# Designing an antibody against a DUF4214 domain-containing protein

The target was a DUF4214 domain-containing protein from Oscillatoriales.

Target sequence: MNPEATQRLQESIQKTLSTHAKSDKSYLWMAYWVIFEREADADGLEGWLNDIKSGLSRADVIKKMVESSEFKKRLSDVTS

Starting antibody Fv, numbered sequentially along each chain: VH: EVQLVESGGGLVQPGGSLRLSCAASGYINDLHITHWVRQAPGKGLEWVGYNFPLLGRTNYNEKFKGRFTISSDKSKNTAYLQMNSLRAEDTAVYYCSRLDFLDRGYYWGQGTLVTVSS VL: DIQMTQSPSSLSASVGDRVTITCRASQAINKYLAWYQQKPGKAPKLLIYSASRLQTGVPSRFSGSGSGTDFTLTISSLQPEDFATYYCQEEYNRPRTFGQGTKVEIK

Co-folded model of the target and the binder:
Amino acid sequence: MNPEATQRLQESIQKTLSTHAKSDKSYLWMAYWVIFEREADADGLEGWLNDIKSGLSRADVIKKMVESSEFKKRLSDVTS
Amino acid sequence: EVQLVESGGGLVQPGGSLRLSCAASGYINDLHITHWVRQAPGKGLEWVGYNFPLLGRTNYNEKFKGRFTISSDKSKNTAYLQMNSLRAEDTAVYYCSRLDFLDRGYYWGQGTLVTVSS
Amino acid sequence: DIQMTQSPSSLSASVGDRVTITCRASQAINKYLAWYQQKPGKAPKLLIYSASRLQTGVPSRFSGSGSGTDFTLTISSLQPEDFATYYCQEEYNRPRTFGQGTKVEIK
Repeated sequence: MNPEATQRLQESIQKTLSTHAKSDKSYLWMAYWVIFEREADADGLEGWLNDIKSGLSRADVIKKMVESSEFKKRLSDVTS
Repeated sequence: EVQLVESGGGLVQPGGSLRLSCAASGYINDLHITHWVRQAPGKGLEWVGYNFPLLGRTNYNEKFKGRFTISSDKSKNTAYLQMNSLRAEDTAVYYCSRLDFLDRGYYWGQGTLVTVSS
Repeated sequence: DIQMTQSPSSLSASVGDRVTITCRASQAINKYLAWYQQKPGKAPKLLIYSASRLQTGVPSRFSGSGSGTDFTLTISSLQPEDFATYYCQEEYNRPRTFGQGTKVEIK
């Protein structure tokens, strides 16, 4: 996926989740299902919550998730 | 808190069709994952698939793809499992299970029995 | 498809016993594994998620461990209400495969 398409995906996900999520935990839970198609694991959730407390924005979380090796592998599997 | 009630089970002949419903109480929303899980009499649990209404996303156990369709109707706060070309081995109790993002609850219905027999 | 194999298929135990159930995945699944308890005529109940995390309201005598392919559910001191069938389920792939179950019975 090219950089412009990746940016539009990130912005769409962030807008959708921000519209509906009532808390950082709820935001992260939904993000895992949207991006990784799985339940958020406890270690991942704790790590992101700590990052958000330290100043990482919700939008930056989405950016990091869609740039992750897990998401890239997931895209590779789907486009076969 | 959310309560789930499955319905639509019953006796059906091989080759027949049946639509199961999973009606949820509480907030009308699309912020949830609904799974379908079945259990043949005296046997273990088998994952059928899930629906994520917010994205219009549905995923299936490949074993059932083409015969079973999962969908939802947000206005009725209800998920559906459409089962076609039913076989004797599809005889099972069918459960729905919901992960609701608004209250972070994990909910199960009590199941509905489908019997496929001549 | 990932195969999830539980051992044993059944066991007999007495109140107070320590019970160990294992689950093996045919492929590595990191820590993305859940354990469920099911009593006859009832829907399954989530006990453990992410291999080792206790679901809210589950007694601390239940614990889970493992990663990769080998996972364990332990009940440290079996209680009368723990006689049930236990299932593992992988939480990453399609399908979300359950193990075949382990029935824990009164000796």

All structures and binding outcomes here were computed, and none was measured.

## The third loops and CDR-L2

Changing light-chain asparagine 93 to lysine left predicted binding about the same. Asn93 had no steady contact, and lysine only grazed the target's Arg74 and Asp77, so the starting design was kept.

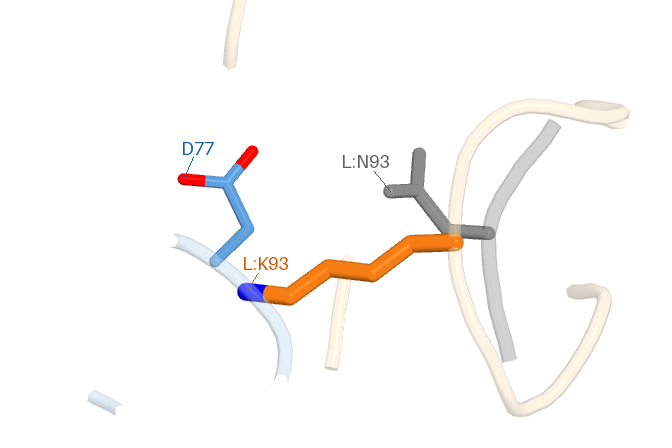
Light-chain asparagine 93 to lysine, with the old side chain (gray) overlaid on the new pose (side chain orange) near the target's Asp77 (blue). Throughout, dashed lines are the polar contacts of just the one model drawn; a bond that most other predictions lack is treated as absent in the text.

Substituting heavy-chain arginine 104 to asparagine was also neutral by the score. Arginine had packed against the target's Trp29 but lay near the like-charged Lys25. Asparagine hardly reached either, perhaps trading lost packing for reduced repulsion.

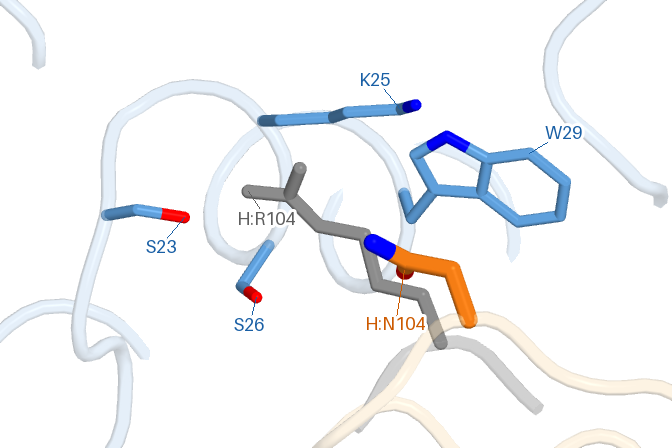
Heavy-chain arginine 104 to asparagine beside the target's Lys25, Ser26 and Trp29.

Light-chain arginine 53 to lysine was expected neither to help nor to hurt. Lysine stayed against the target's Ala42 but lost the salt bridge to Asp43. A new bridge between heavy-chain Arg104 and the target's Glu39 may have compensated.

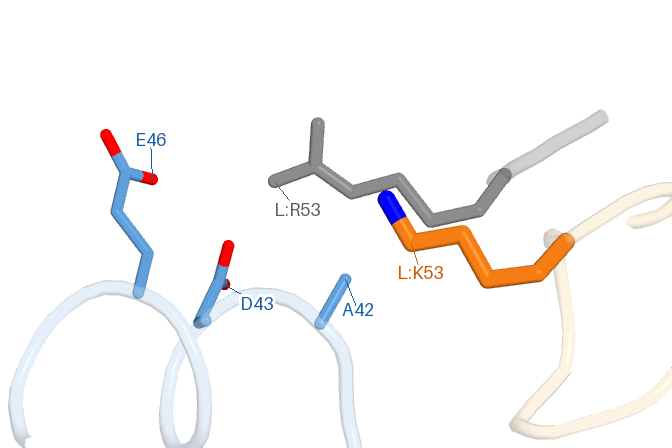
Light-chain arginine 53 to lysine near the target's Ala42, Asp43 and Glu46.

The calculation was indifferent to heavy-chain phenylalanine 101 to isoleucine. The ring had touched the target's Trp29, Met30 and Trp33, and the smaller isoleucine gave up Trp29. Salt bridges gained elsewhere, to the target's Glu37 and Glu39, possibly offset this.

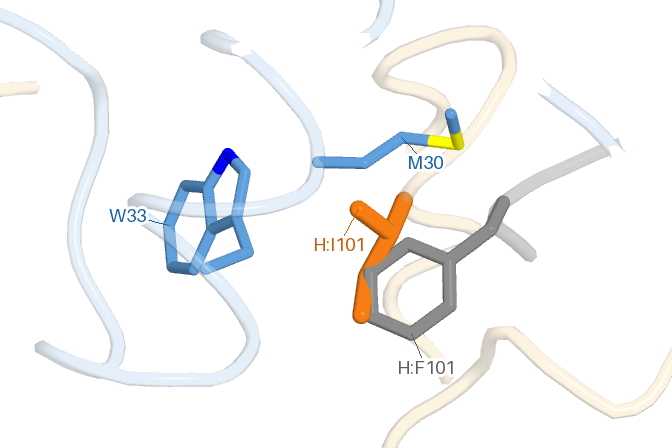
Heavy-chain phenylalanine 101 to isoleucine, overlaid in the new pose by the target's Met30 and Trp33.

Heavy-chain leucine 99 to tyrosine made little predicted difference. Leucine had packed against the target's Trp29 and Trp33, whereas tyrosine, despite its size, kept only Trp33. The starting sequence remained the best design so far.

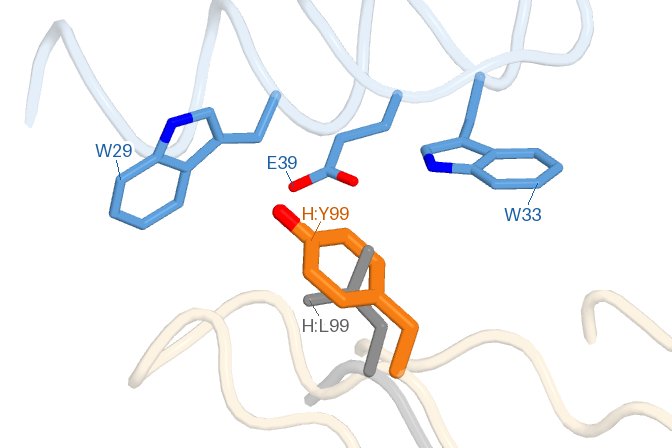
Heavy-chain leucine 99 to tyrosine among the target's Trp29, Trp33 and Glu39.

## Around the target's Trp29 and Trp33

The next mutant combined heavy-chain isoleucine 33 to valine, arginine 57 to histidine and arginine 104 to lysine with light-chain tyrosine 92 to aspartate. It was inferior by the score and was dropped. Ile33 had packed against the target's Trp33, and Arg57 had hydrogen-bonded to the backbone of that helix. The mutant could not be placed reliably on the target, so the fate of these contacts, and the substitution responsible, remained unknown.

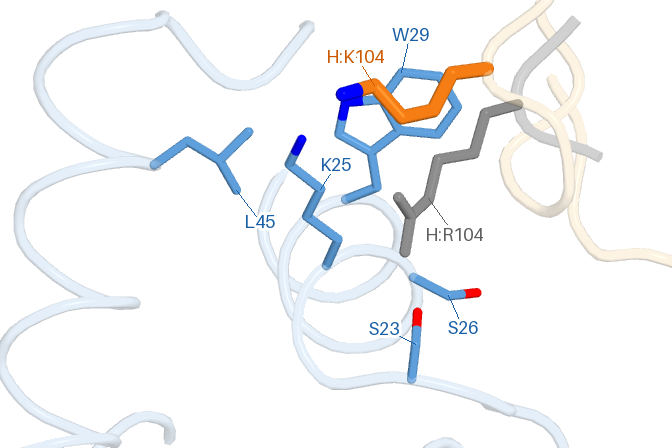
Heavy-chain arginine 104 to lysine, laid onto the earlier pose near the target's Lys25, Ser26 and Trp29.

Heavy-chain phenylalanine 101 to tyrosine was predicted to improve binding greatly, and this mutant became the best design so far. The ring left the target's Met30 and Trp33, packed against Lys25, Ser26 and Trp29, and gained a hydrogen bond to the Ser26 backbone. The antibody shifted, bringing heavy-chain Leu31 and Ile33 onto the target's Trp29. Tyrosine offers both a flat packing surface and a polar tip, which may have favored an arrangement that phenylalanine and isoleucine did not adopt.

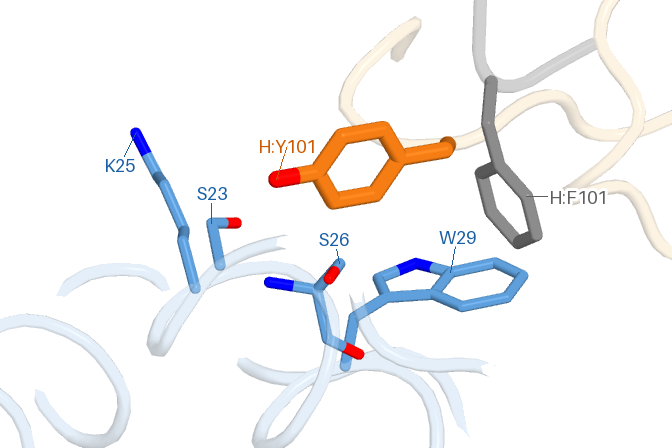
Heavy-chain phenylalanine 101 to tyrosine, overlaid in the new pose by the target's Lys25, Ser26 and Trp29.

Heavy-chain tyrosine 50 to serine, leucine 55 to tyrosine and tyrosine 101 to aspartate, together with light-chain arginine 94 to histidine, were predicted to destabilize the complex severely. Ser50 lost the hydrogen bond to the target's Glu37 and scarcely met Trp33, while Asp101 only brushed Trp29. His94 exchanged a salt bridge with the target's Glu37 for a backbone hydrogen bond, and Tyr55 reached its Leu17 and Val34 in a shifted pose. Losing aromatic cover over the tryptophans was a plausible cause, although no substitution was isolated.

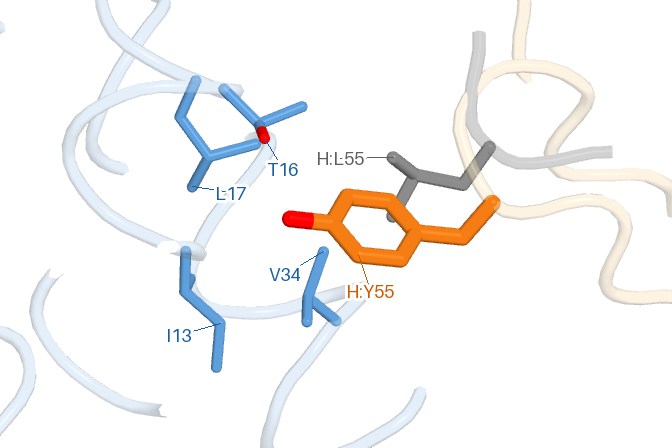
Heavy-chain leucine 55 to tyrosine, overlaid in the new pose by the target's Thr16, Leu17 and Val34.

Heavy-chain leucine 31 to valine scored level with the best design so far and was not kept. Valine preserved packing against the target's Trp29 and Met30 and added Lys22. Heavy-chain Tyr101 lost its hydrogen bond to the target's Ser26, suggesting that this bond alone did not explain tyrosine's advantage.

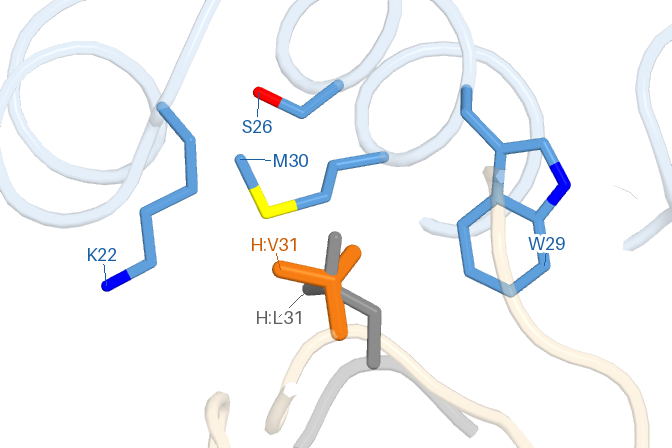
Heavy-chain leucine 31 to valine beside the target's Lys22, Trp29 and Met30.

Heavy-chain threonine 34 to valine was strongly disfavored by the calculation. Neither residue made steady contact with the target, yet the pose moved, and heavy-chain Leu31, Ile33 and Phe52 all left the target's Trp29. The side chains are similar in shape, so the threonine hydroxyl may have supported the loop from within.

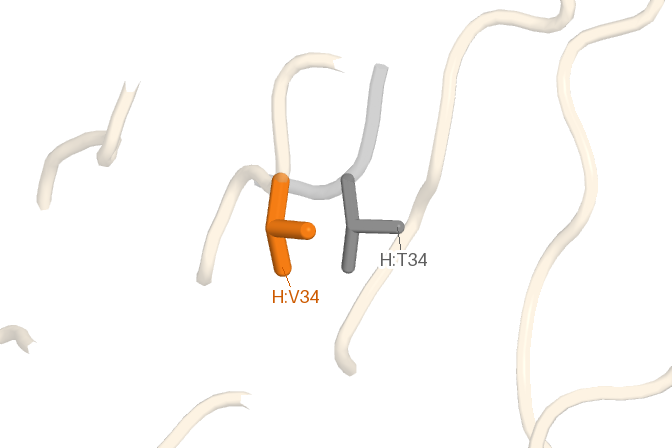
Heavy-chain threonine 34 to valine, with no target residue close enough to draw.

## The first loops and the target's charged loop

Light-chain tyrosine 32 to valine was predicted to stabilize the complex and was carried forward alongside heavy-chain Tyr101. Valine still packed against the target's Arg38, though it could not retain tyrosine's hydrogen bond. Meanwhile, light-chain Ser50 gained packing and a backbone hydrogen bond at the target's Ala42. The smaller side chain may have let the light chain settle against this stretch.

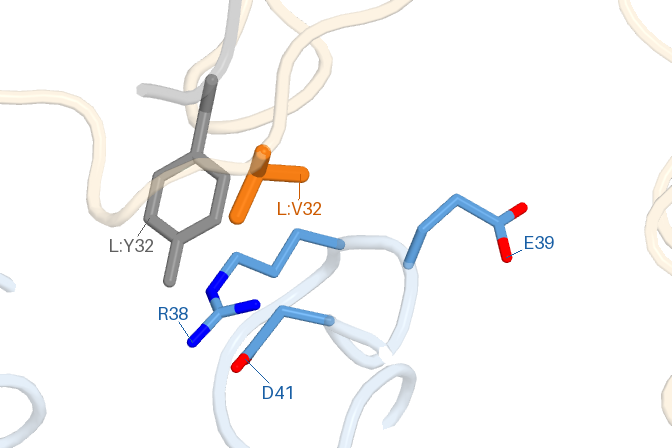
Light-chain tyrosine 32 to valine near the target's Arg38, Glu39 and Asp41.

Heavy-chain isoleucine 33 to valine, now made alone, was expected to hurt binding and was set aside. Both residues packed against the target's Trp29 and Trp33, so the local contacts did not explain the result. Elsewhere, heavy-chain Leu31 lost the target's Lys22, and heavy-chain Arg104 lost its hydrogen bond to the target's Ala40 backbone.

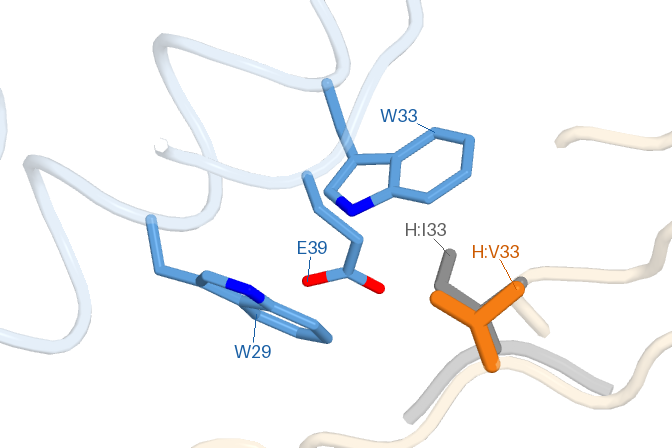
Heavy-chain isoleucine 33 to valine beside the target's Trp29, Trp33 and Glu39.

A mutant joining heavy-chain phenylalanine 52 to tryptophan and tyrosine 106 to phenylalanine with light-chain valine 32 to alanine and serine 50 to arginine was far inferior by the score. Phe52 had covered the target's Trp29 and Trp33, Tyr106 had grazed Glu39, Val32 had met Arg38, and Ser50 had rested against Ala42. Larger residues at heavy-chain 52 and light-chain 50 might have crowded these sites, but no dependable pose emerged to test that idea.

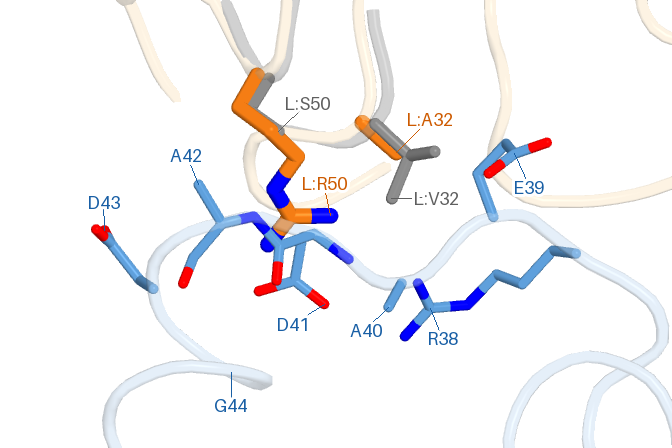
Light-chain serine 50 to arginine and valine 32 to alanine, laid onto the earlier pose along the target's Arg38 to Gly44.

Heavy-chain leucine 102 to tryptophan was predicted to impair binding and was not retained. The Leu102 backbone had hydrogen-bonded to the target's Lys25, whereas tryptophan made no lasting contact. Heavy-chain Arg104 also lost its bond to the target's Ala40. The bulky ring may have disturbed the loop, outweighing new light-chain contacts with the target's Asp41.

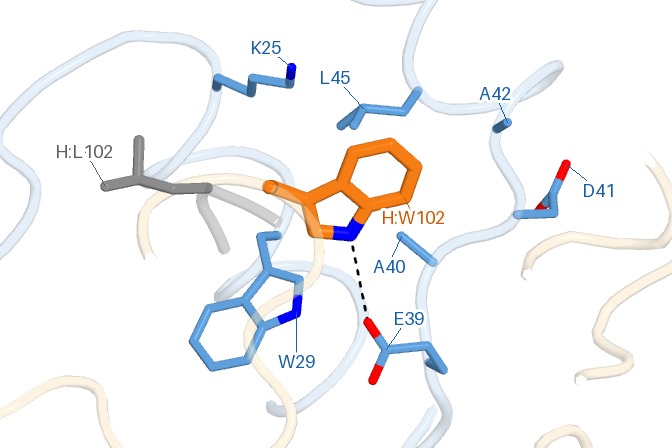
Heavy-chain leucine 102 to tryptophan near the target's Lys25, Trp29 and Ala40.

Heavy-chain leucine 31 to valine, isoleucine 33 to valine and leucine 99 to asparagine, combined with light-chain arginine 94 to isoleucine, were favored by the calculation and adopted. Val31 added the target's Ser26 and Trp29 to its contacts with Lys22 and Met30, and Val33 stayed against both tryptophans. Asn99 replaced packing against the target's Glu39 with a hydrogen bond, a natural pairing of amide and carboxylate. Ile94 packed against the target's Glu37 in place of a salt bridge. Individually, Val31 had been neutral in an earlier background and Val33 unfavorable, so the gain could be credited only to the combination.

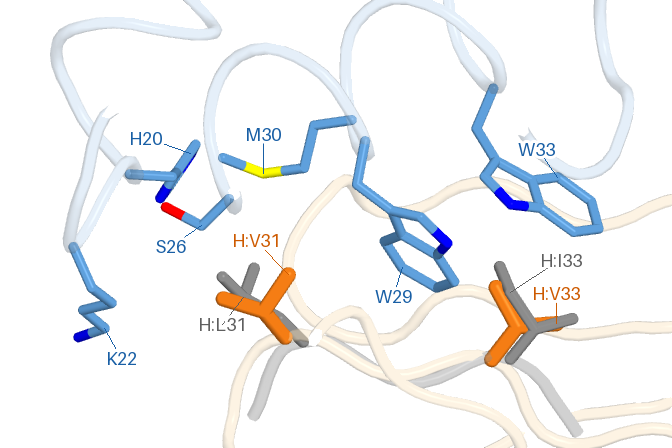
Heavy-chain leucine 31 to valine and isoleucine 33 to valine near the target's Lys22, Trp29, Met30 and Trp33.

## The interface as a whole

This mutant was the best overall, far superior to the start by the score and with a confidently predicted interface. It carried heavy-chain Val31, Val33, Asn99 and Tyr101 and light-chain Val32 and Ile94.

Final sequence: VH: EVQLVESGGGLVQPGGSLRLSCAASGYINDVHVTHWVRQAPGKGLEWVGYNFPLLGRTNYNEKFKGRFTISSDKSKNTAYLQMNSLRAEDTAVYYCSRNDYLDRGYYWGQGTLVTVSS VL: DIQMTQSPSSLSASVGDRVTITCRASQAINKVLAWYQQKPGKAPKLLIYSASRLQTGVPSRFSGSGSGTDFTLTISSLQPEDFATYYCQEEYNIPRTFGQGTKVEIK

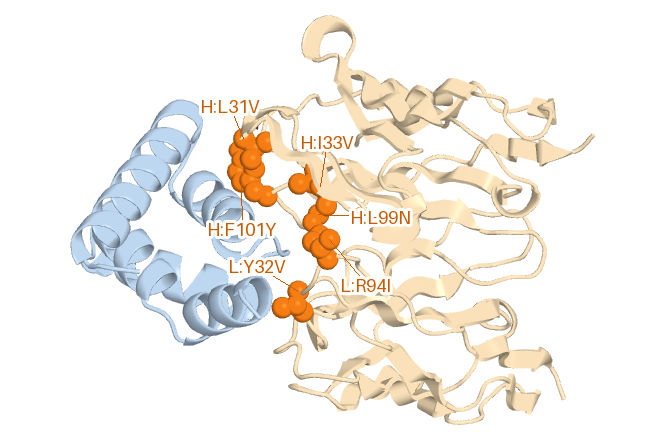
The final complex, with the target pale blue, the antibody pale orange and side chains that differ from the start as orange spheres.

The predictions favored covering the target's Trp29, Met30 and Trp33 with aromatic and aliphatic side chains: heavy-chain Tyr50, Phe52 and Tyr101, supported by branched residues at 31 and 33. Tyrosine at 101, reaching toward the target's Lys25 and Ser26, gave the largest gain from a single substitution.

Along the target's charged stretch, the favored design supplied polar partners. Heavy-chain Tyr50 and Asn59 hydrogen-bonded to its Glu37, heavy-chain Asn99 and Arg104 engaged its Glu39, and light-chain Lys31 and Arg53 paired with its Asp43. Compact light-chain residues, Val32 and Ser50, sat against the target's Arg38 and Ala42.

The calculations argued against tryptophan at heavy-chain 102, valine at heavy-chain 33 on its own, and replacing heavy-chain Thr34 with valine, even though that position made no steady target contact. More tentatively, since the evidence came from combined substitutions, they discouraged removing the rings at heavy-chain 50 and 101 or enlarging heavy-chain 52 and light-chain 50.